Designing a nanobody against a GyrI-like protein

A phenylalanine in a helix, flanked in sequence by acidic residues and a leucine, marks this site on a GyrI-like domain-containing protein from Eubacteriales. Every structure and binding outcome here is predicted, and none is measured.

Target, possibly one domain of the protein: MEGDHHIPNFWRETPQETYDKILSLANAEPKGLLGVCANFSGHEFDYFIAASTTKQDLLDLEKLEVPATTWVIFEQEGTIPDLIGGFWSEWLPSSGYRRANENYPDIEVYPDEDFLKDNSKYELWFPVEKE

Starting nanobody: QVQLVESGGGLVQAGGSLRLSCAASGSFFYINAMGWYRQAPGKQRELVAAISVFGRIKYADSVKGRFTISRDNAKNTVYLQMNSLKPGDTAVYYCNLRSRGGLETDEYWGQGTQVTVSS

Predicted starting complex, target first:
């Protein structure tokens, strides 16, 4: 996994076979294909292309366990940096919440419910805890 | 580069059947939806049927119950079974692929295959 400046290339370079395995496992919430930012250390993180599953046979794919928490969900068309800025600079400071600790990932959710729209929606999920 | 190869078009009498195929090759992103659009002379291109990689399907009202879309993800091939064809189904049928890699999306079109339904 590389840092965030290589994320678009990571999606492009991931083999179709890997996508097929991930998609075959997708059966739980959040629904869709996921971009998961995890294992934070300072400003560094690992990025995973993933799906939510309850299946036990993971077809040799890596498992990432995400503890239960409260999620703030941003649903928008547009750029991911704008949504991240909105969370950190606009919503969070006045919310009465703090971001959960570094053991909780940020999650990009790419559902297919509007798969024919040119500007399909996506969601960003940020883990939070009440102050 | 993505290539879409269509087959199965032709001339058929009203009430007959045709099966269209479209095979995709090349590099494309993780979420892809494939489908069929059609364009008759003097009309705008319209959706006929589409299927997502997750199996979600959409049909135009004019073809529901007569056409069936299906997809073989392992072959990146989409099929359109067209039954009970009517002269109004006469058009050039275009294969379409939409792909997504995170926020980036791309759209690809085949060259089209003629379907002619005689009365």
């Amino acid at each position: 996994m590389e840092g965030d400046h290589h994320i678009p290339n990571f999606w492009r370079e991931t083999p179709q076979e890997t996508y097929d395995k991930i998609l075959s496992l997708a059966n739980a919430e959040p629904k869709g294909l996921l971009g998961v930012c995890a294992n934070f250390s300072g400003h560094e993180f690992d990025y995973f292309i993933a799906a939510s599953t309850t299946k036990q046979d993971l077809l040799d794919l890596e498992k990432l366990e995400v503890p239960a928490t409260t999620w703030v969900i941003f649903e928008q068309e547009g750029t991911i940096p704008d949504l991240i800025g909105g969370f950190w600079s606009e919503w969070l400071p006045s919310s009465g919440y703090r971001r959960a600790n570094e053991n909780y990932p940020d999650i990009e959710v790419y559902p297919d419910e509007d798969f024919l729209k040119d500007n399909s929606k996506y969601e960003l999920w940020f883990p939070v805890e009440k102050e | 580069q993505v290539q879409l190869v269509e087959s199965g078009g032709g001339l058929v009498q009203a009430g007959g059947s045709l099966r269209l195929s479209c095979a995709a090759s090349g590099s494309f992103f993780y979420i892809n939806a494939m489908g069929w659009y059609r364009q008759a002379p003097g009309k705008q291109r319209e959706l006929v049927a589409a299927i997502s990689v997750f199996g979600r399907i959409k049909y135009a009202d004019s073809v529901k119950g007569r056409f069936t879309i299906s997809r073989d993800n392992a072959k990146n091939t989409v099929y359109l079974q067209m039954n009970s064809l009517k002269p109004g189904d006469t058009a050039v049928y275009y294969c379409n692929l939409r792909s997504r890699g995170g926020l980036e999306t791309d759209e690809y079109w085949g060259q089209g295959t003629q379907v002619t339904v005689s009365s």

Numbering runs sequentially along each chain and follows no antibody scheme. All mutations are in the nanobody, and each design is compared with the parent sequence, the best so far.

1. What does R56->E do in CDR2, where the arginine forms a salt bridge with target D112 and lies against E113 and F115? It is predicted to impair binding, and no reliable pose emerges. In this arrangement, glutamate probably trades attraction to an acidic patch for repulsion.

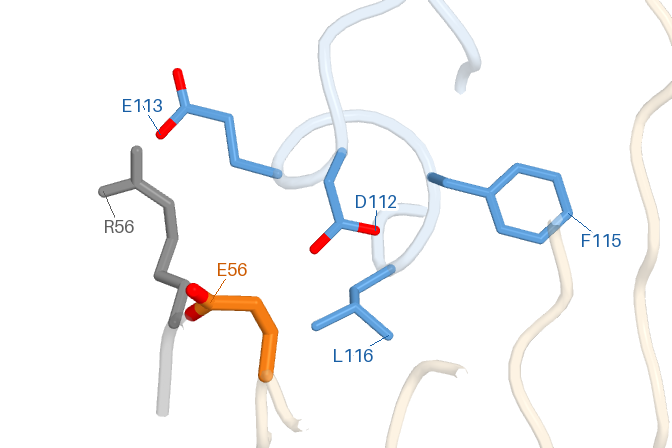
R56->E near target D112, E113 and F115, with the old side chain gray, the new one orange and target residues blue. Dashes in these pictures mark polar contacts in a single prediction; only those that persist from model to model count as bonds in the text.

2. How do Y30->L and S52->M fare together? In CDR1, Y30 rests on target Y19 and L33; in CDR2, S52 hydrogen-bonds to D112 and touches F115. The design ranks lower, with its placement uncertain. Losing either the ring or the serine hydroxyl could be responsible.

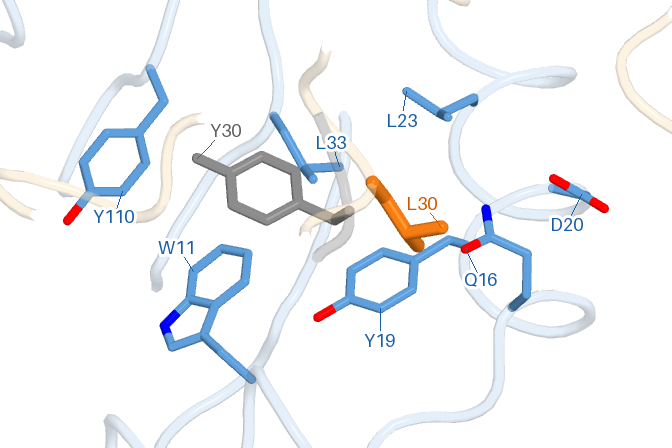
Y30->L overlaid on the parent pose, near target Y19, L23 and L33.

3. What follows from F29->D and R100->K, when F29 in CDR1 leans on target R12 and R100 in CDR3 on Y110? The pair is predicted to destabilize the complex. No dependable pose shows why, though both mutations remove a flat group suited to stacking.

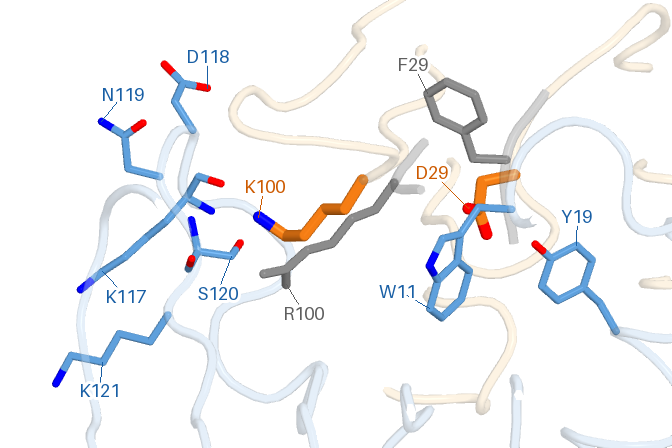
R100->K and F29->D overlaid on the parent pose, with target W11, Y19, D118 and K121.

4. What about Y30->W with I51->D? Y30 meets target Y19 and L33, while I51 in CDR2 only grazes F115. This design ranks lower and finds no convincing pose. Tryptophan may be too bulky, or aspartate may disturb a position that usually faces the nanobody's core.

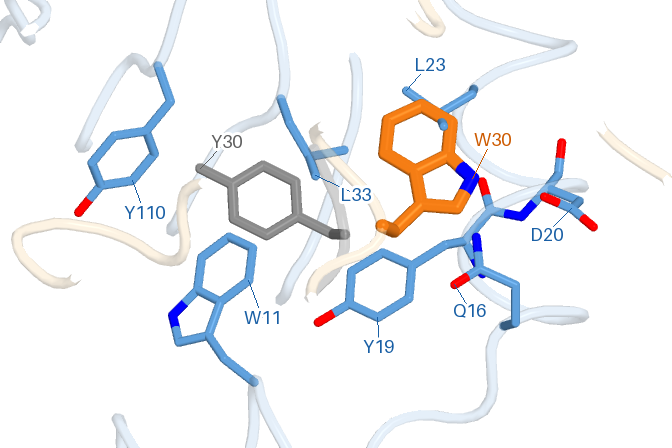
Y30->W overlaid on the parent pose, among target Y19, D20 and L33.

5. What happens when Y30->V alone replaces the ring lying against target Y19 and L33? The mutation is predicted to impair binding, leaving the pose unresolved. Tyrosine itself evidently matters, perhaps for its reach and its polar tip.

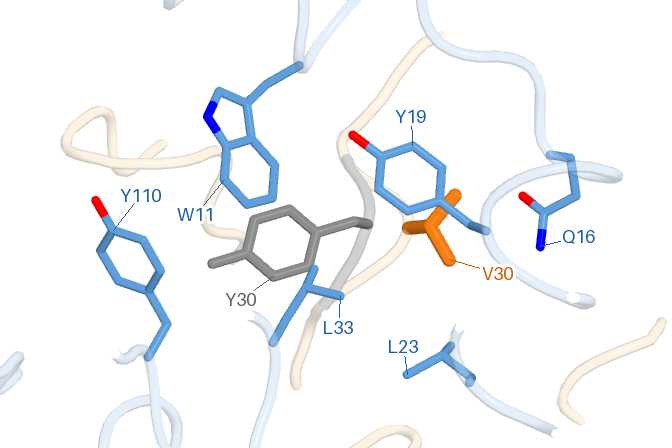
Y30->V near target Y19, L23 and L33.

6. How does Y30->F behave alongside I31->Y? Y30 contacts target Y19 and L33, and its neighbor I31 has no steady partner. The combination ranks lower, without a trustworthy pose. The missing hydroxyl at 30 and the added bulk at 31 are both plausible causes.

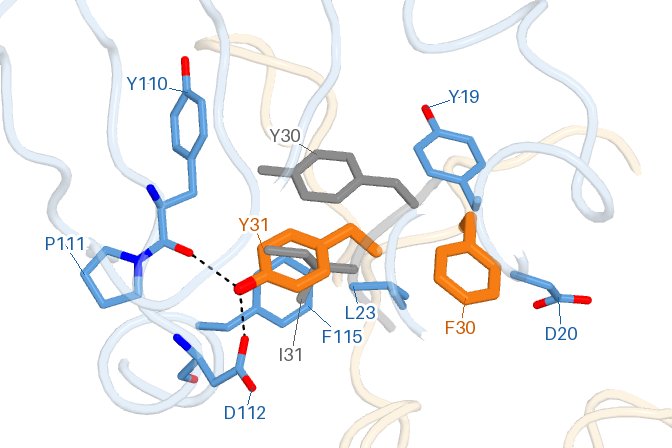
Y30->F and I31->Y with target Y19, D20, Y110 and F115.

7. What comes of S52->V and G102->N? S52 hydrogen-bonds to target D112 and touches F115, while G102 in CDR3 brushes W11 and Y110. The ranking is essentially unchanged, and the parent sequence stays. In a shifted pose, V52 meets target F115 and L116, and N102 skims E77 and G78. Nanobody F29 moves from R12 to I80, and Y30 leaves Y19 and L33 to touch P8 and hydrogen-bond to Y110. These gains may offset the losses.

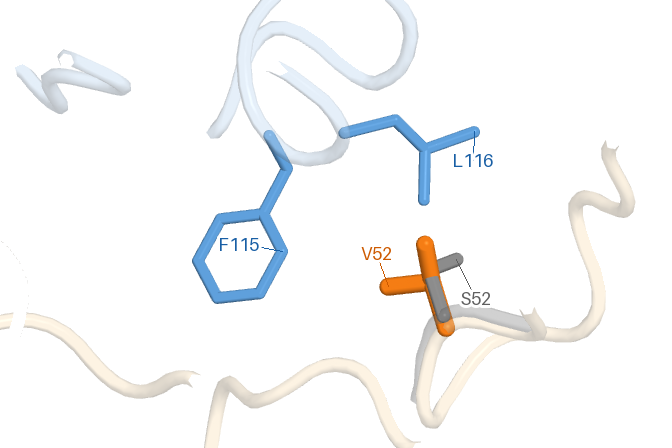
S52->V near target F115 and L116, with the old nanobody laid onto the new pose.

8. What is the effect of F29->Y and R56->Y, given that F29 lies on target R12 and R56 pairs with D112? They are predicted to destabilize the complex, and no clear pose remains. Losing the salt bridge is a possible cause, but the hydroxyl added at 29 could contribute.

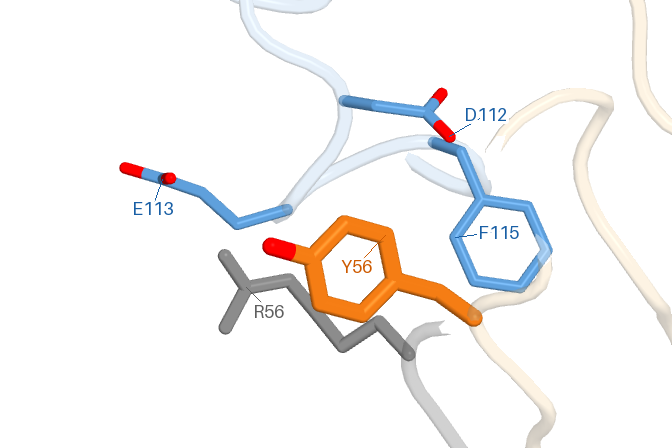
R56->Y beside target D112, E113 and F115.

9. Where do F29->W and Y30->L lead, replacing rings that contact target R12 and the Y19 and L33 pair, respectively? The design ranks lower and cannot be placed reliably. That fits a need for tyrosine at 30, though tryptophan's own effect is unknown.

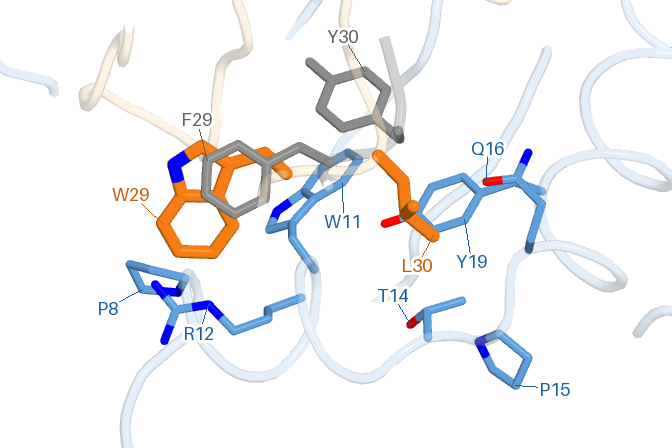
Y30->L and F29->W near target P8, R12, Q16 and Y19.

10. How does S52->A fare alone, at the serine that touches target F115 and hydrogen-bonds to D112? It is predicted to impair binding and yields no firm pose. Alanine loses the hydrogen bond and presumably lacks the bulk to compensate, as valine may have done in design 7.

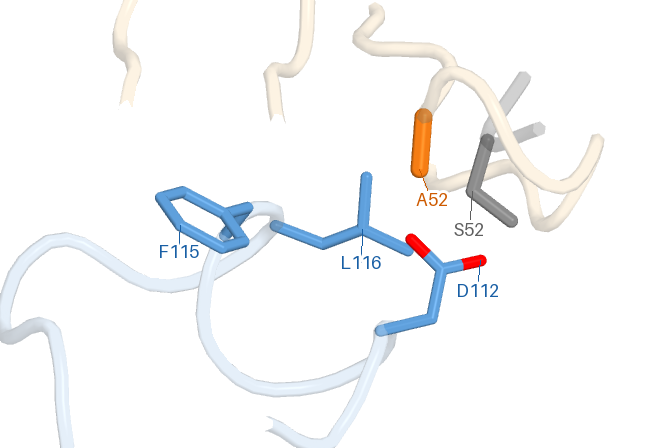
S52->A beside target D112, F115 and L116.

11. What do A33->V and L103->G bring? A33 in CDR1 touches target F115, and L103 in CDR3 sits against I80, Y110 and Y122. The pair is predicted to improve binding and becomes the parent sequence. V33 reaches both F115 and L116, and the G103 backbone hydrogen-bonds to Y110. The pose shifts: nanobody F29 gains target P8, and Y30 gains Q16 and a hydrogen bond to D20. Nanobody L47 and A50 lose L116, and S52 loses F115. Valine may fill space better while glycine lets CDR3 approach closely, but neither is tested alone.

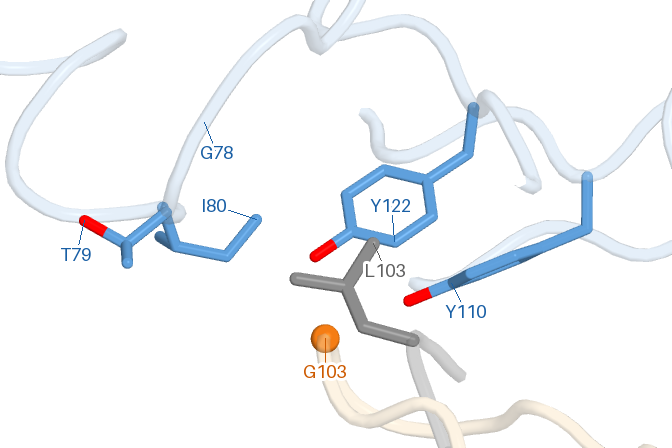
L103->G near target I80, Y110 and Y122.

12. What about R100->A with G102->E? R100 now lies against target Y110, F115 and Y122 and hydrogen-bonds to the K121 backbone, while the G102 backbone bonds to Y110. The design ranks far lower, with no credible pose. Alanine probably leaves a gap, and glutamate may crowd the loop.

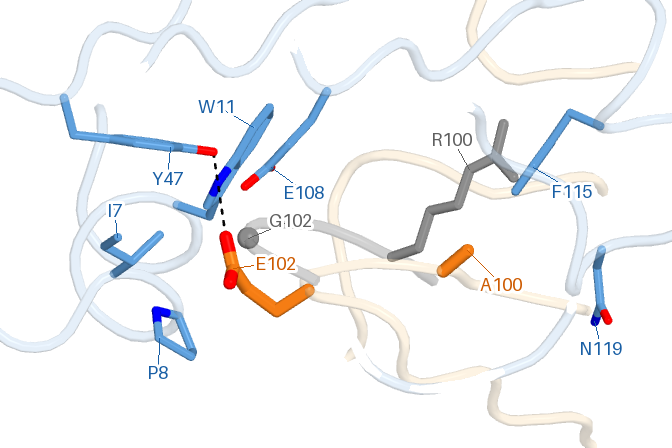
G102->E and R100->A with target W11, Y47, E108 and F115.

13. How do I31->F and R100->V perform? I31 now nestles against target L33, Y110 and F115, and R100 contacts the latter two and Y122. The mutations are predicted to destabilize the complex greatly, and the pose is undetermined. Phenylalanine could overfill its space, or valine could be too short.

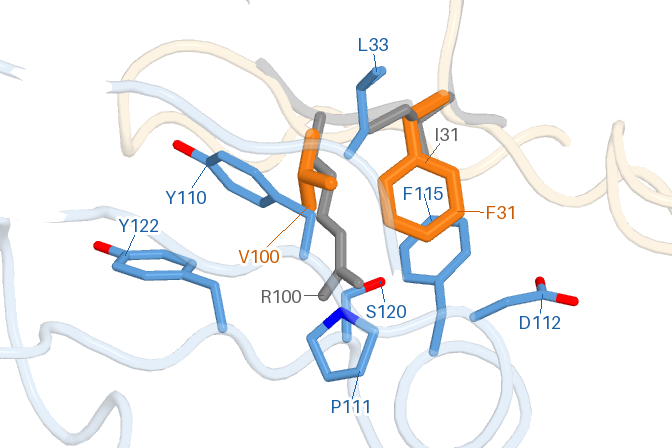
R100->V and I31->F among target L33, Y110, F115 and Y122.

14. What results from S27->Y and G102->L, where S27 in CDR1 hardly reaches target R12 and G102 bonds through its backbone to Y110? They are predicted to impair binding severely, with no settled pose. As in design 12, this arrangement may leave little room at 102, although the accompanying mutation clouds the inference.

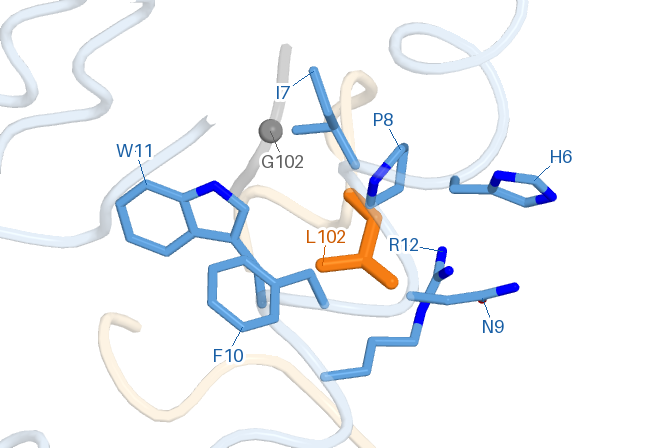
G102->L overlaid on the parent pose, near target I7, P8 and W11.

15. What does R56->E do when joined by R100->I? R56 pairs with target D112 and touches E113; R100 contacts Y110, F115, Y122 and the K121 backbone. The design ranks higher, and both mutations carry forward. I100 fits against target Y110, F115, S120 and Y122, an aromatic-rich surface that should suit a hydrophobic side chain. E56 touches E113 and L116 and hydrogen-bonds to the D114 backbone, despite that residue's like charge. Nanobody R98 loses a bond to the F115 backbone. The changed pose or the isoleucine may explain the contrast with design 1.

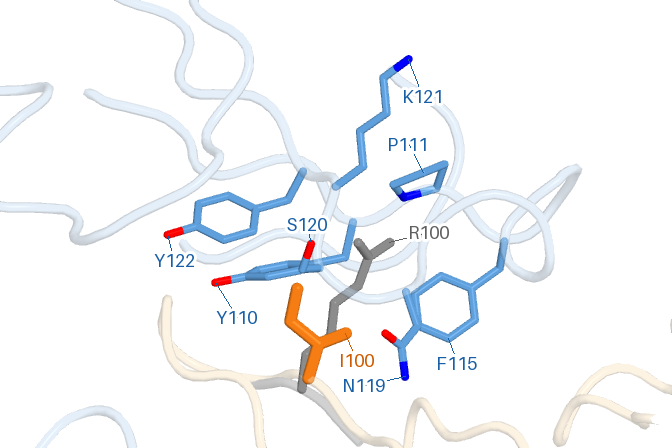
R100->I among target Y110, F115, S120 and Y122.

16. How does E104->W fare in CDR3, where glutamate touches target P8 and forms a salt bridge with R12? It ranks far lower. Tryptophan keeps the P8 contact but loses the salt bridge, suggesting that the charge pair is important.

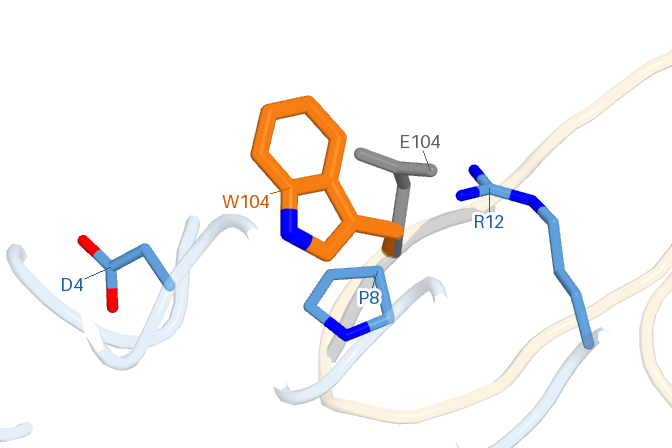
E104->W near target D4, P8 and R12.

17. What does E56->S do to a residue that touches target E113 and L116 and bonds to the D114 backbone? Predicted binding is about the same, so the parent sequence is retained. Serine only grazes D114, and nanobody I100 loses target S120. Glutamate seems dispensable, which points toward isoleucine as the source of the gain in design 15.

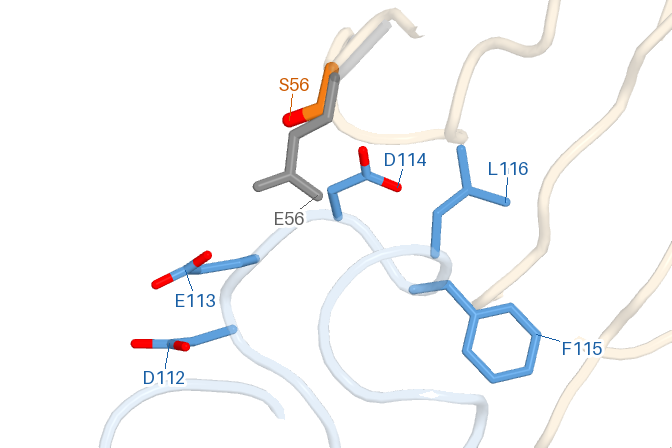
E56->S beside target E113, D114 and L116.

18. What about F54->Y, at the CDR2 ring resting on target D112? It is predicted to stabilize the complex and is kept. Y54 still rests on D112, nanobody I100 gains target P111, and E56 loses its bond to the D114 backbone. A hydroxyl may suit this polar edge, but the contacts do not clearly explain the gain.

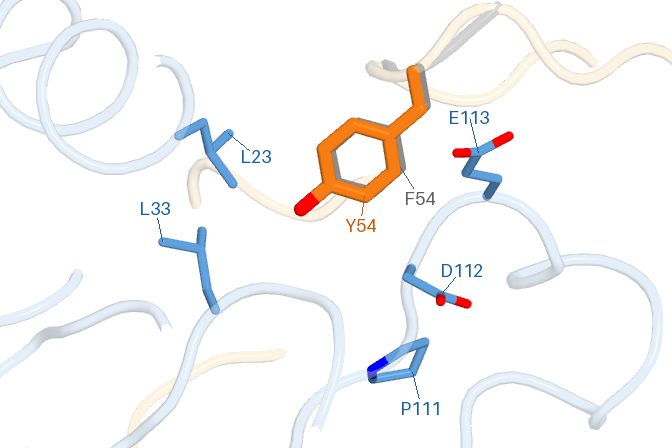
F54->Y near target L23, D112 and E113.

The best design overall carries A33->V, F54->Y, R56->E, R100->I and L103->G. It ranks far higher than the start, and its predicted interface is moderately confident.

Final nanobody: QVQLVESGGGLVQAGGSLRLSCAASGSFFYINVMGWYRQAPGKQRELVAAISVYGEIKYADSVKGRFTISRDNAKNTVYLQMNSLKPGDTAVYYCNLRSIGGGETDEYWGQGTQVTVSS

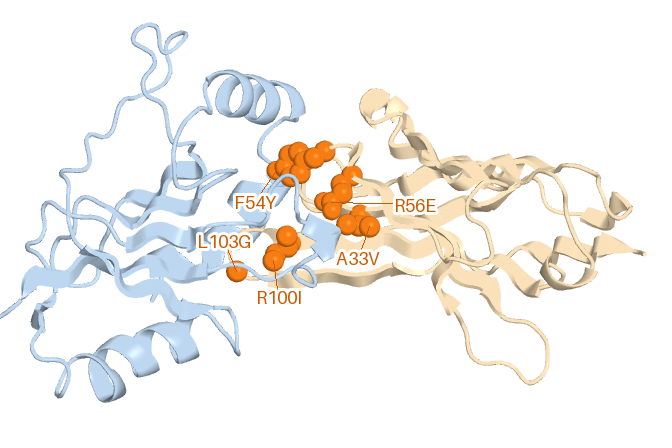
The final complex, with the target pale blue, the nanobody pale orange and the mutated side chains as orange spheres.

What does this target want from a binder? The predictions favor medium-sized hydrophobic side chains at nanobody positions 31, 33 and 100, gathered around target F115 and reaching Y110, L116 and Y122. They favor aromatic rings in CDR1, with F29 against target P8, W11 and R12, and Y30 against Y19 and L33, hydrogen-bonded to D20. In CDR3, the preferred design has glycines at 102 and 103, whose backbones bond to target Y110, and acidic E104 and D106 paired with target R12. Tyrosine is favored over phenylalanine at 54, while 56 accepts glutamate or serine in the later pose.

The predictions argue most directly against shrinking Y30 to valine, trimming S52 to alanine in the starting pose, and giving up the charge at 104. Less certainly, since the mutations come in pairs, they discourage aromatic rings at 31, short side chains at 100 and bulk at 102.